# Mutations in a minibinder against mitochondrial elongation factor Ts

The binder covered a largely hydrophobic β-sheet face of mitochondrial elongation factor Ts from Geodia barretti, together with neighbouring loops and helices.

Target sequence: MAQISAALVKQLRDKTGAGMMDCKKALTETDGELEAAVDWLRKSGLAQAARKAGRTAAEGLIGMATAPGKAAMVEINAETDFVARNADFQAVVREVARIALDCEGDLAVSRDSLDQTMVERERGVLAEQARAEGKPENIIEKMIEGRLRKFFEEVVLLEQTWVIDGETRVKSVLESLAGTLDTSVAVSDFVRYQLGEGIERESKDFAAEVAAQLGS

Starting binder, 72 residues: MLEELEAVARAYARGEISILDVYRFHRRVQRMMKRGEIPDAAERRELTRRMIAVIERAAERGVLRPGERGSR

In silico complex, binder last:
């Protein structure tokens, strides 16, 4: 059994932001090898949680995107100023702002930040639609789950599809970037404005307007 | 609210506040609009127009660090 010195535990804590007891456990599990202990903490998720607890919210970038009559700003946090200067990080922040700009209606950052009353109302609407289509009851629950997933993909920023490849979720791009740069990356919040649309005019009237124009 | 928006825009342009402060002001206004605290439709439309213009000016660089201040 390797002797785990207080200095080594402190060094791991300084590197990872994990708690003293978790750092001691990680070093014990990896026989005192510092880099192995870092990896152990990362796999367990403890280093990421501790980094968020121990860092300031001031680091990262504000991404901005505009188009005629609309604008968006997104706050994406990272742990250090060095990460904020990274070209890949800057490119990702720019693209997340563009994605937020191009989405319709009210977006939430994550599924967890959605108003649960809104989610339950949408579930009810989807259930009524599935029954109106004449589907068997034994299939309806599965249909609702699939349609609800598509709903999240429309109203949750992290669930949006990365524009360049059309398949990867925004969430997955951020997770990959965090791994590559060895930092936490989190979308804190965003704002979006659209002239003439705001929050009182959803895409409902726009869709009807487009249909009328196409019917001429 | 238009007077407060113009004060924020001027303060940013003079380097007195950061882009993060501008962003936080925009979040507050957006929440007020969603809660119906700005009932006059003409005021909401003008606020939206001006908030877009502030973002358009800042967006020439695309991304900014939260502590960056106006200097252009």
């Amino acid at each position: 059994m390797a002797q785990i010195s207080a200095a080594l535990v402190k060094q791991l804590r300084d590197k990872t932001g994990a708690g003293m007891m978790d750092c001691k456990k990680a070093l014990t599990e990896t026989d005192g090898e510092l880099e192995a202990a870092v990896d152990w903490l990362r796999k367990s998720g403890l280093a990421q949680a501790a980094r968020k607890a121990g860092r300031t919210a001031a680091e990262g970038l504000i991404g901005m995107a505009t188009a005629p009559g609309k604008a968006a700003m997104v706050e994406i946090n990272a742990e250090t100023d060095f990460v904020a200067r990274n070209a890949d990080f800057q490119a990702v922040v720019r693209e997340v702002a563009r994605i937020a700009l191009d989405c319709e209606g009210d977006l939430a950052v994550s599924r967890d930040s959605l108003d649960q009353t809104m989610v339950e109302r949408e579930r009810g609407v989807l259930a009524e639609q599935a029954r109106a289509e004449g589907k068997p009851e034994n299939i309806i629950e599965k249909m609702i789950e699939g349609r609800l997933r598509k709903f999240f993909e429309e109203v949750v920023l992290l669930e949006q599809t990365w524009v360049i490849d059309g398949e990867t979720r925004v969430k997955s791009v951020l997770e990959s970037l965090a791994g590559t740069l060895d930092t936490s990356v989190a979308v804190s919040d965003f704002v979006r404005y659209q002239l003439g649309e705001g929050i009182e005019r959803e895409s409902k009237d726009f869709a009807a307007e487009v249909a009328a124009q196409l019917g001429s | 609210m238009l007077e407060e928006l113009e004060a924020v825009a001027r303060a940013y342009a003079r380097g007195e506040i950061s882009i993060l402060d501008v962003y936080r002001f925009h979040r507050r206004v957006q929440r007020m609009m969603k809660r119906g605290e700005i009932p006059d439709a003409a005021e909401r439309r003008e606020l939206t127009r001006r908030m877009i213009a502030v973002i358009e000016r800042a967006a020439e660089r695309g991304v900014l660090r939260p502590g960056e201040r106006g200097s252009r």

Binder helix 2 lay across target I62, M73 and V191, and helix 3 covered target M64, A71 and Y193. The loop after helix 3 ran beside the target strand containing I62, pairing with its backbone.

All structures were computer models, and effects on binding were predicted from them rather than measured. Each step was made on, and compared with, the best design so far, called the baseline.

## Step 1: I52W and I55W

I52W and I55W together reduced predicted binding and were discarded. W55 reached target A72 and V191, but W52 lost target Y193. The binder shifted, drawing its I19 and Y23 away from target I62. Two indole rings may have been too bulky to let both helices lie against the sheet.

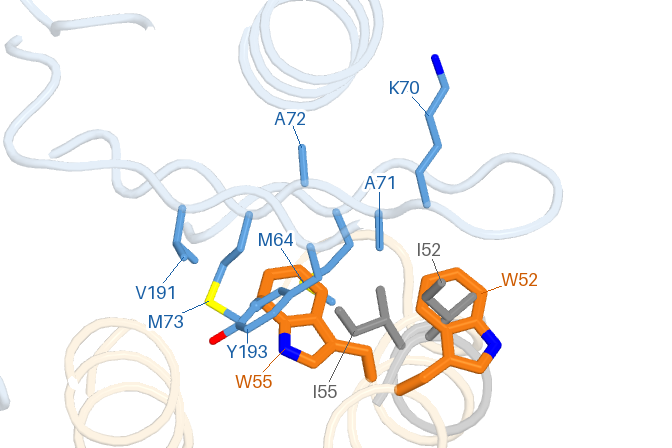
I52W and I55W near target A71, M73 and Y193, with old side chains in gray, new ones in orange and target residues in blue. These views use one predicted model apiece and draw its polar contacts as dashes; the description keeps to bonds found in a majority of the models.

## Step 2: R27L

R27L was expected to enhance affinity and entered the baseline. Arginine had rested against target D189 and V191, forming a salt bridge with the aspartate. Leucine touched both residues without that bridge. A compact hydrocarbon probably suited the valine better, and an exposed ion pair often contributes little because water competes for both charges.

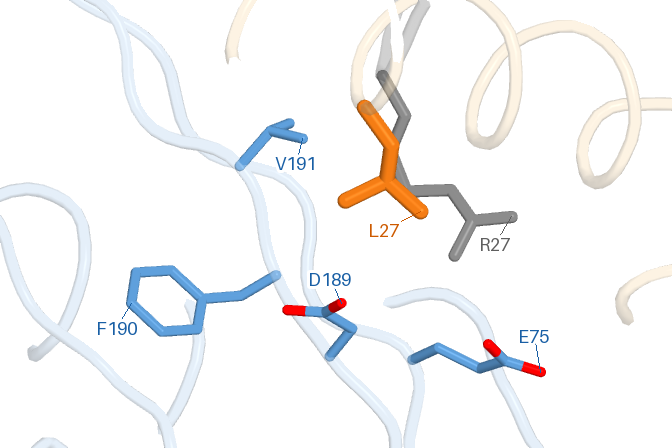
R27L beside target D189, F190 and V191.

## Step 3: R49M, I52A and E56A

Predicted binding fell with R49M, I52A and E56A, so none was kept. Binder I52 had covered target G69, K70, A71 and Y193, whereas alanine only grazed A71. A56 nearly lost target T66, and position 49 remained marginal. Stripping the hydrophobic cover at position 52 was the likeliest cause, although it was not tested alone.

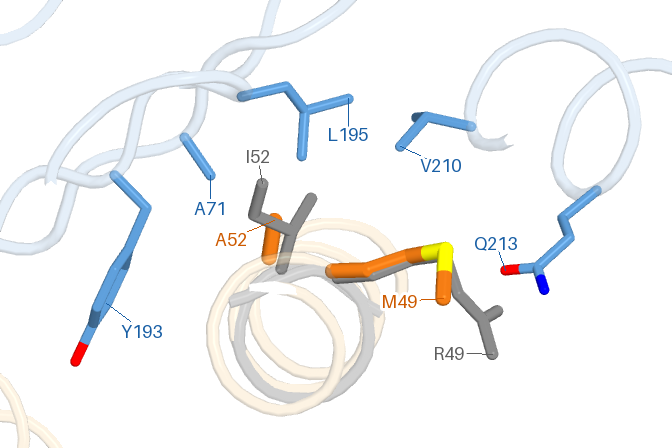
I52A and R49M near target A71, Y193 and L195, with the earlier binder superimposed on the new pose.

## Step 4: K34R and P66L

The pair K34R and P66L improved predicted binding, and both were carried forward. Proline had touched only target G60. Leucine extended along target E59 through I62 and formed a backbone hydrogen bond with G60. Unlike proline, it has an amide hydrogen available for strand pairing, which may explain the gain. Binder R34 had no persistent partner, whereas lysine had touched target D106.

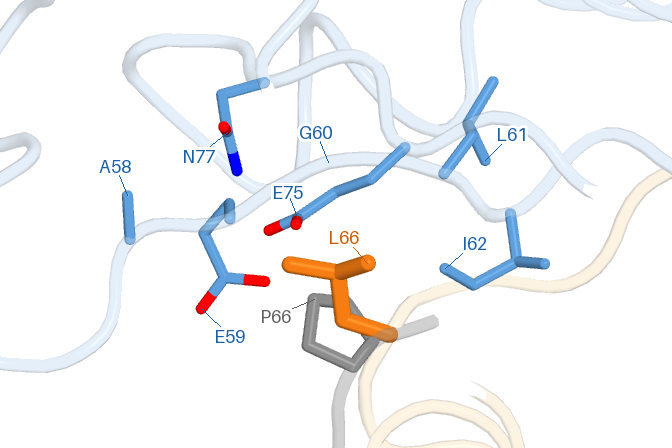
P66L alongside target E59, G60, L61 and I62.

## Step 5: Y23F

Y23F left predicted binding essentially unchanged and was not adopted. Removing the hydroxyl eliminated hydrogen bonds to the backbone of target D189 and F190. The ring kept its other partners and added contact with target V74, F190 and V191, so broader packing apparently offset the polar loss.

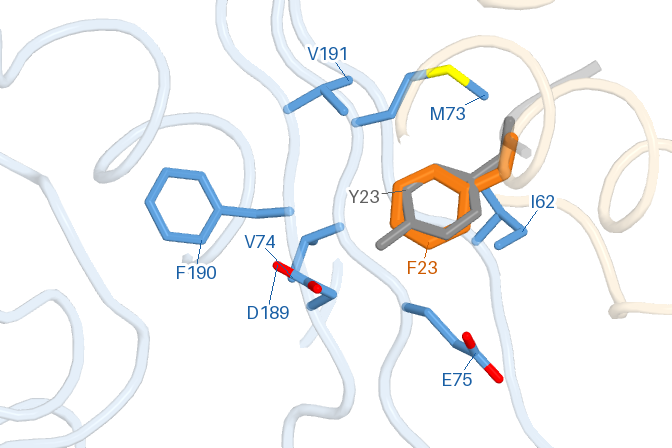
Y23F among target I62, M73, V74, E75, F190 and V191.

## Step 6: Y23F, H26F and G67K

Combined, Y23F, H26F and G67K were expected to enhance affinity, and this design became the baseline. F23 packed as in step 5. F26 retained histidine's contacts with target M73 and V191 and its backbone hydrogen bond to target Y193, though it no longer packed against that tyrosine. K67, like the glycine before it, made no lasting contact. Elsewhere, binder R34 gained hydrogen bonds to the backbone of target D106 and L107.

Because Y23F alone had been neutral, a plausible source of the gain was the nonpolar ring at position 26 over methionine and valine, perhaps acting with F23.

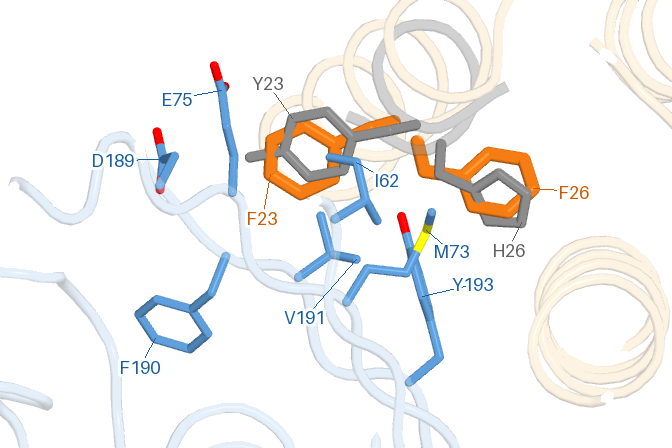
Y23F and H26F with target I62, M73, V191 and Y193.

## Step 7: R65V

With R65V, predicted binding was about the same, and arginine was retained. The mutation removed a salt bridge to target D81, but also a positive charge close to target R85. The binder shifted, and its V65 and V63 formed backbone hydrogen bonds with target I62 and M64, respectively. These gains and losses may have cancelled.

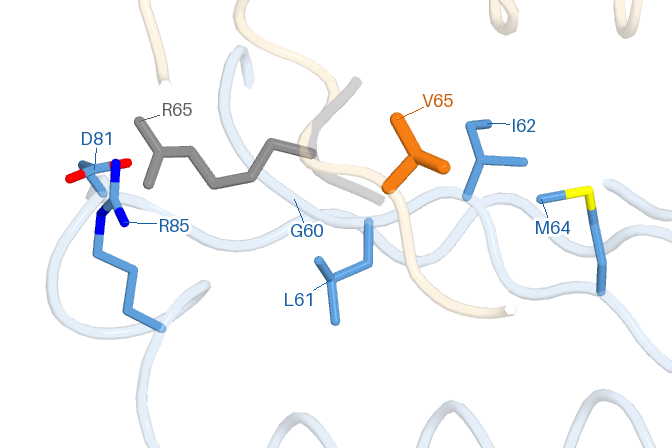
R65V with target L61, I62, D81 and R85.

## Step 8: M51W

M51W was expected to reduce affinity and was dropped. Tryptophan, like methionine, touched only target Y193. The binder moved, and its R34 lost contacts with target D106 and L107. The larger ring found no additional partner and probably disturbed the seating of the helices.

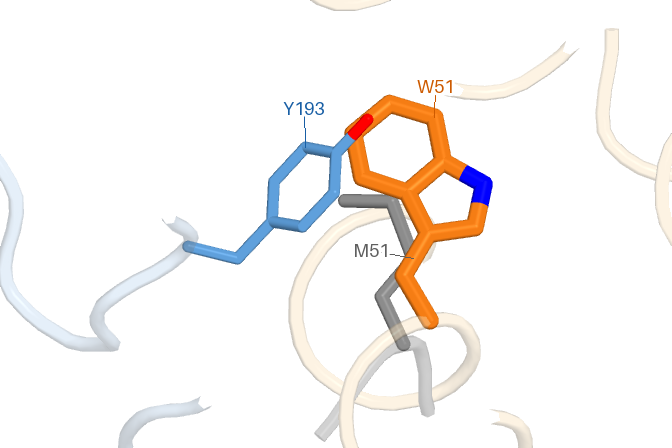
M51W next to target Y193.

## Step 9: I19F, M51I and A58E

I19F, M51I and A58E made little difference to predicted binding, and the baseline stood. F19 added target M64 to its contacts with I62 and M73, while I51 and E58 kept their predecessors' partners. In the shifted pose, binder R24 formed a salt bridge with target E75, but binder V63 left target L61 and V93. The interface seemed rearranged with no net benefit.

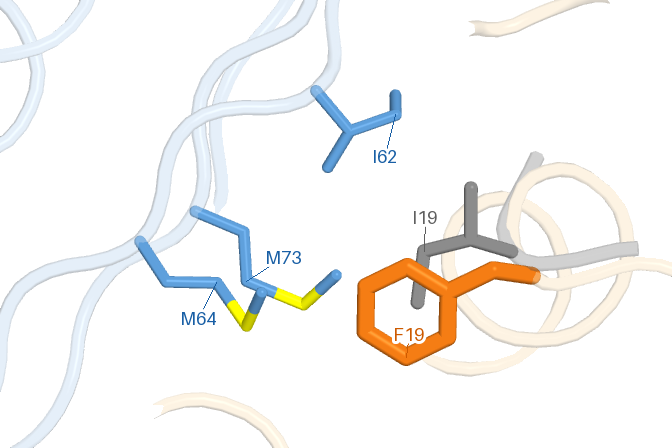
I19F near target I62, M64 and M73.

## Step 10: F26Y, Q30I and L64S

Introducing F26Y, Q30I and L64S reduced predicted binding, and the set was rejected. Y26 lost the packing against target M73 and V191. I30 lacked the amide through which glutamine had bonded to the backbone of target F190 and R192. S64 preserved strand pairing with target I62 but no longer reached target M64. Any of these losses could have contributed.

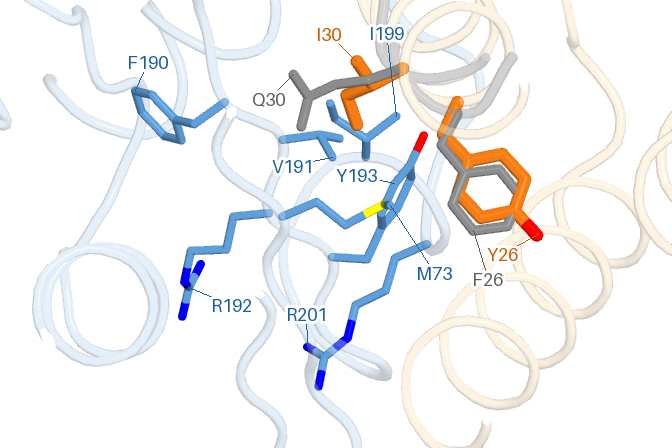
F26Y and Q30I with target M73, F190, V191, R192 and Y193.

## Step 11: R34Y, R45Y and V63Q

Predicted binding was effectively unchanged by R34Y, R45Y and V63Q, which were not kept. Y34 gave up target D106 and L107, while Y45 settled against target L195 and I199. Q63 exchanged valine's packing for a backbone bond with target M64. Binder L64 left its own partners and took over target Q90, V93 and R94 from the valine, possibly compensating for it.

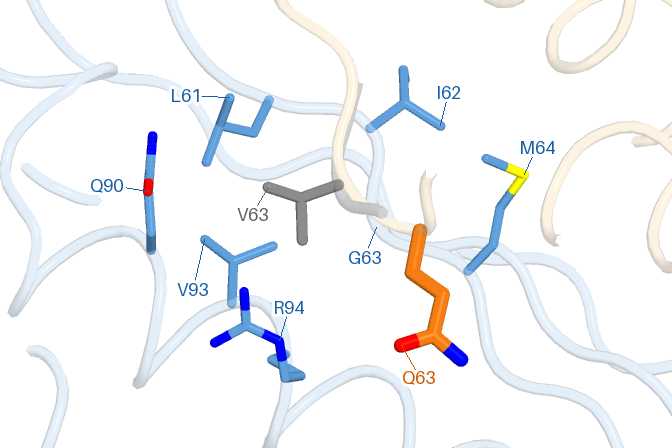
V63Q with target L61, M64, Q90, V93 and R94.

## Step 12: F23I, M51Y and R65M

F23I, M51Y and R65M were expected to reduce affinity sharply, leaving the baseline in place. Binder F23 had spanned the sheet from target I62 to V191, but isoleucine reached only I62 and M73. Y51 stayed on target Y193, and M65 traded the salt bridge for contacts with target I62 and M64. Since R65V had been tolerated and M51W had not, the lost ring at position 23 and added bulk at 51 were the likelier causes.

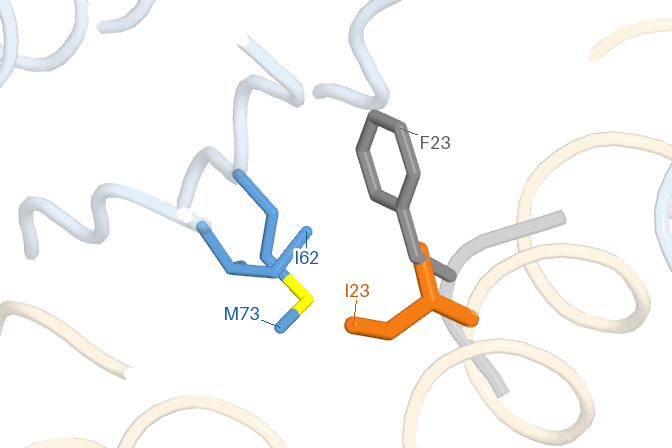
F23I near target I62 and M73, with the earlier binder overlaid on the new pose.

## Step 13: E56L and R65G

E56L with R65G gave no appreciable change in predicted binding and was set aside. Leucine touched target T66 as glutamate had, suggesting that the charge was dispensable. G65 lost the salt bridge to target D81 but paired with the backbone of target I62, as valine had in step 7. The loop apparently needed no side chain there.

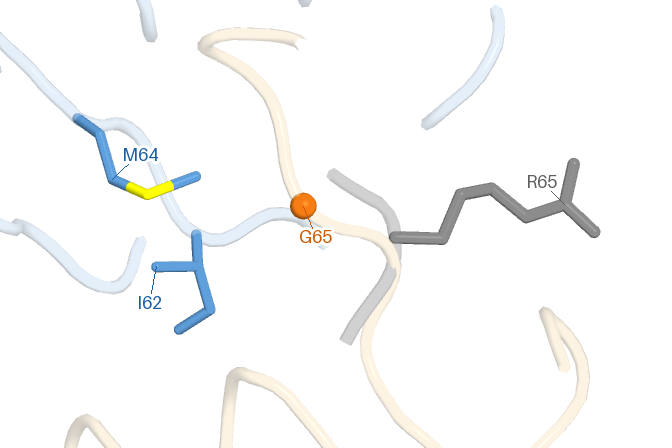
R65G beside target I62 and M64, with the earlier binder aligned to the new pose.

## Step 14: R34H

R34H was predicted to be roughly neutral for affinity, so arginine stayed. Histidine made no stable contact in place of arginine's hydrogen bonds to target D106 and L107. Those peripheral bonds therefore seemed to contribute little.

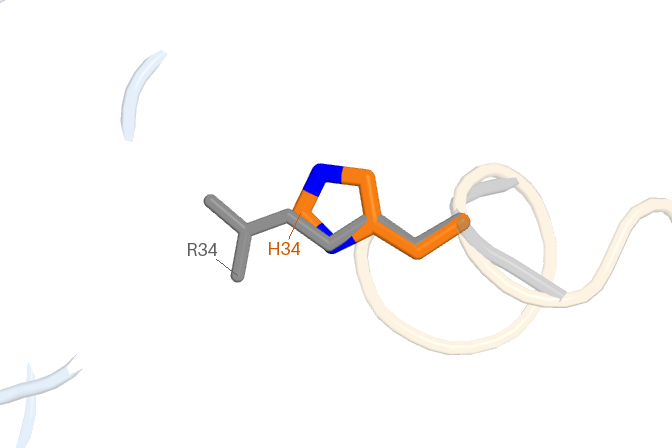
R34H with the earlier binder superimposed on the new pose and no target residue near enough to be drawn.

## Step 15: R34I

After R34I, predicted binding remained comparable to that of the baseline, which was retained. Isoleucine lost target D106 and L107 and merely brushed target D205, while binder R45 and T48 gained target L195 and E200, respectively. This further suggested that position 34 was permissive.

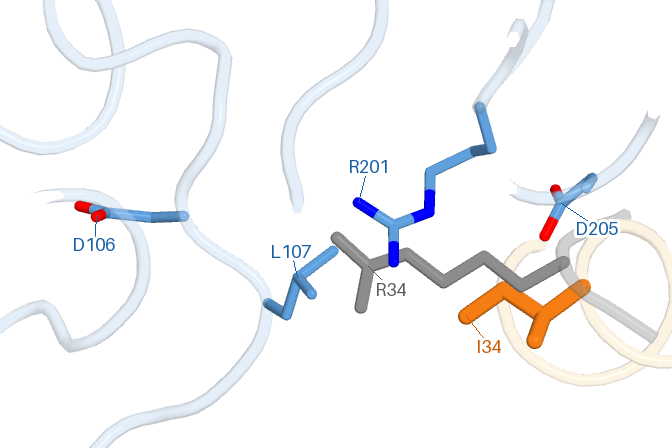
R34I with target D106, L107, R201 and D205.

## Step 16: F23M, R34K and I55F

The combination of F23M, R34K and I55F reduced predicted binding and was not carried forward. M23 kept much of the phenylalanine's footprint but lost target I62 and V191. F55 gained target A72 at the expense of M64, and the binder shifted. K34 had no regular partner, but similar losses had been harmless in steps 14 and 15, which pointed to position 23, position 55 or both.

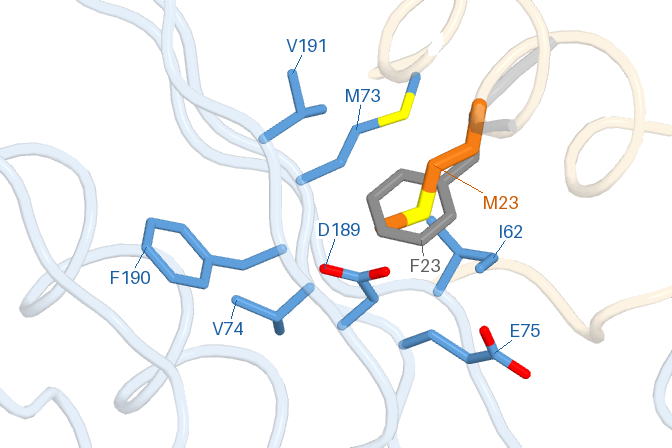
F23M among target I62, M73, E75, F190 and V191.

## Step 17: I19V, E56S and R65F

I19V, E56S and R65F were expected to leave affinity about level, and none was adopted. V19 kept target I62 but lost M73, and S56 scarcely reached target T66. F65 replaced the salt bridge with a backbone bond to target I62 and packing against target M64. Either the trimmed contacts were minor or the rearranged loop made up for them.

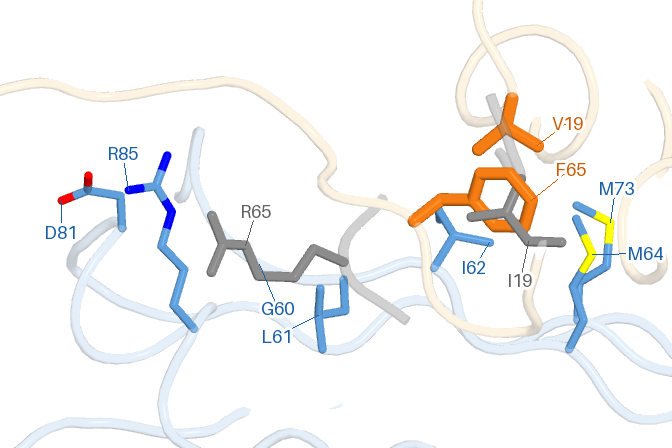
R65F and I19V with target I62, M64, M73 and D81.

## Step 18: P39S and L66V

P39S and L66V left predicted binding much as it was, and the baseline was kept. Position 39 had no consistent target contact with either residue. V66 lost target E75 but preserved the contacts along target E59 through I62 and the backbone bond with G60. A smaller aliphatic residue thus appeared sufficient.

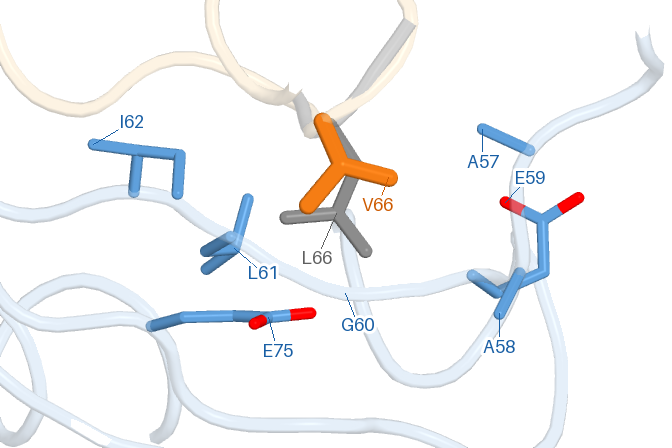
L66V alongside target E59, G60, L61 and I62, with the earlier binder overlaid on the new pose.

## The resulting design

The best design was the one from step 6, carrying Y23F, H26F, R27L, K34R, P66L and G67K. Its predicted binding was greatly improved over the start, and its interface was modelled with confidence.

Final binder: MLEELEAVARAYARGEISILDVFRFFLRVQRMMRRGEIPDAAERRELTRRMIAVIERAAERGVLRLKERGSR

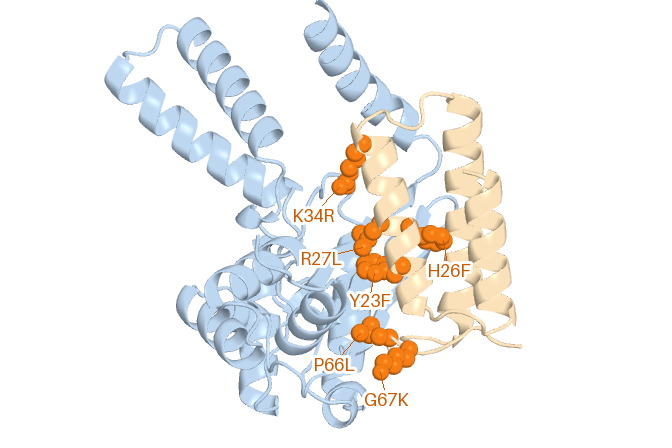
The final complex, with the target in pale blue, the binder in pale orange and side chains that differ from the start as orange spheres.

## What the predictions favored

On binder helix 2, the predictions favored a hydrophobic face over target I62, M73 and V191. Position 23 was best served by an aromatic ring: phenylalanine and tyrosine were comparable, whereas designs containing isoleucine or methionine fared worse. Phenylalanine was preferred at 26, though tested only in combination, and leucine outperformed a salt-bridging arginine at 27. Glutamine at 30 supplied hydrogen bonds to the target backbone beside this patch.

On helix 3, medium-sized nonpolar residues were favored, with binder M51, I52 and I55 covering target M64, A71, M73 and Y193. In the following loop, the models favored backbone pairing with the target segment from G60 to M64, with leucine at binder position 64 and leucine or valine in place of proline at 66. Binder positions 34 and 65 accepted varied side chains despite their polar contacts.

The changes to avoid, according to the predictions, were aromatic bulk at binder positions 51, 52 and 55, truncation of I52, loss of the ring at 23, and the combination of hydroxyl groups at 26 and 64 with loss of the amide at 30. Of these, only M51W was tested alone, so the other cautions were inferred from grouped mutations.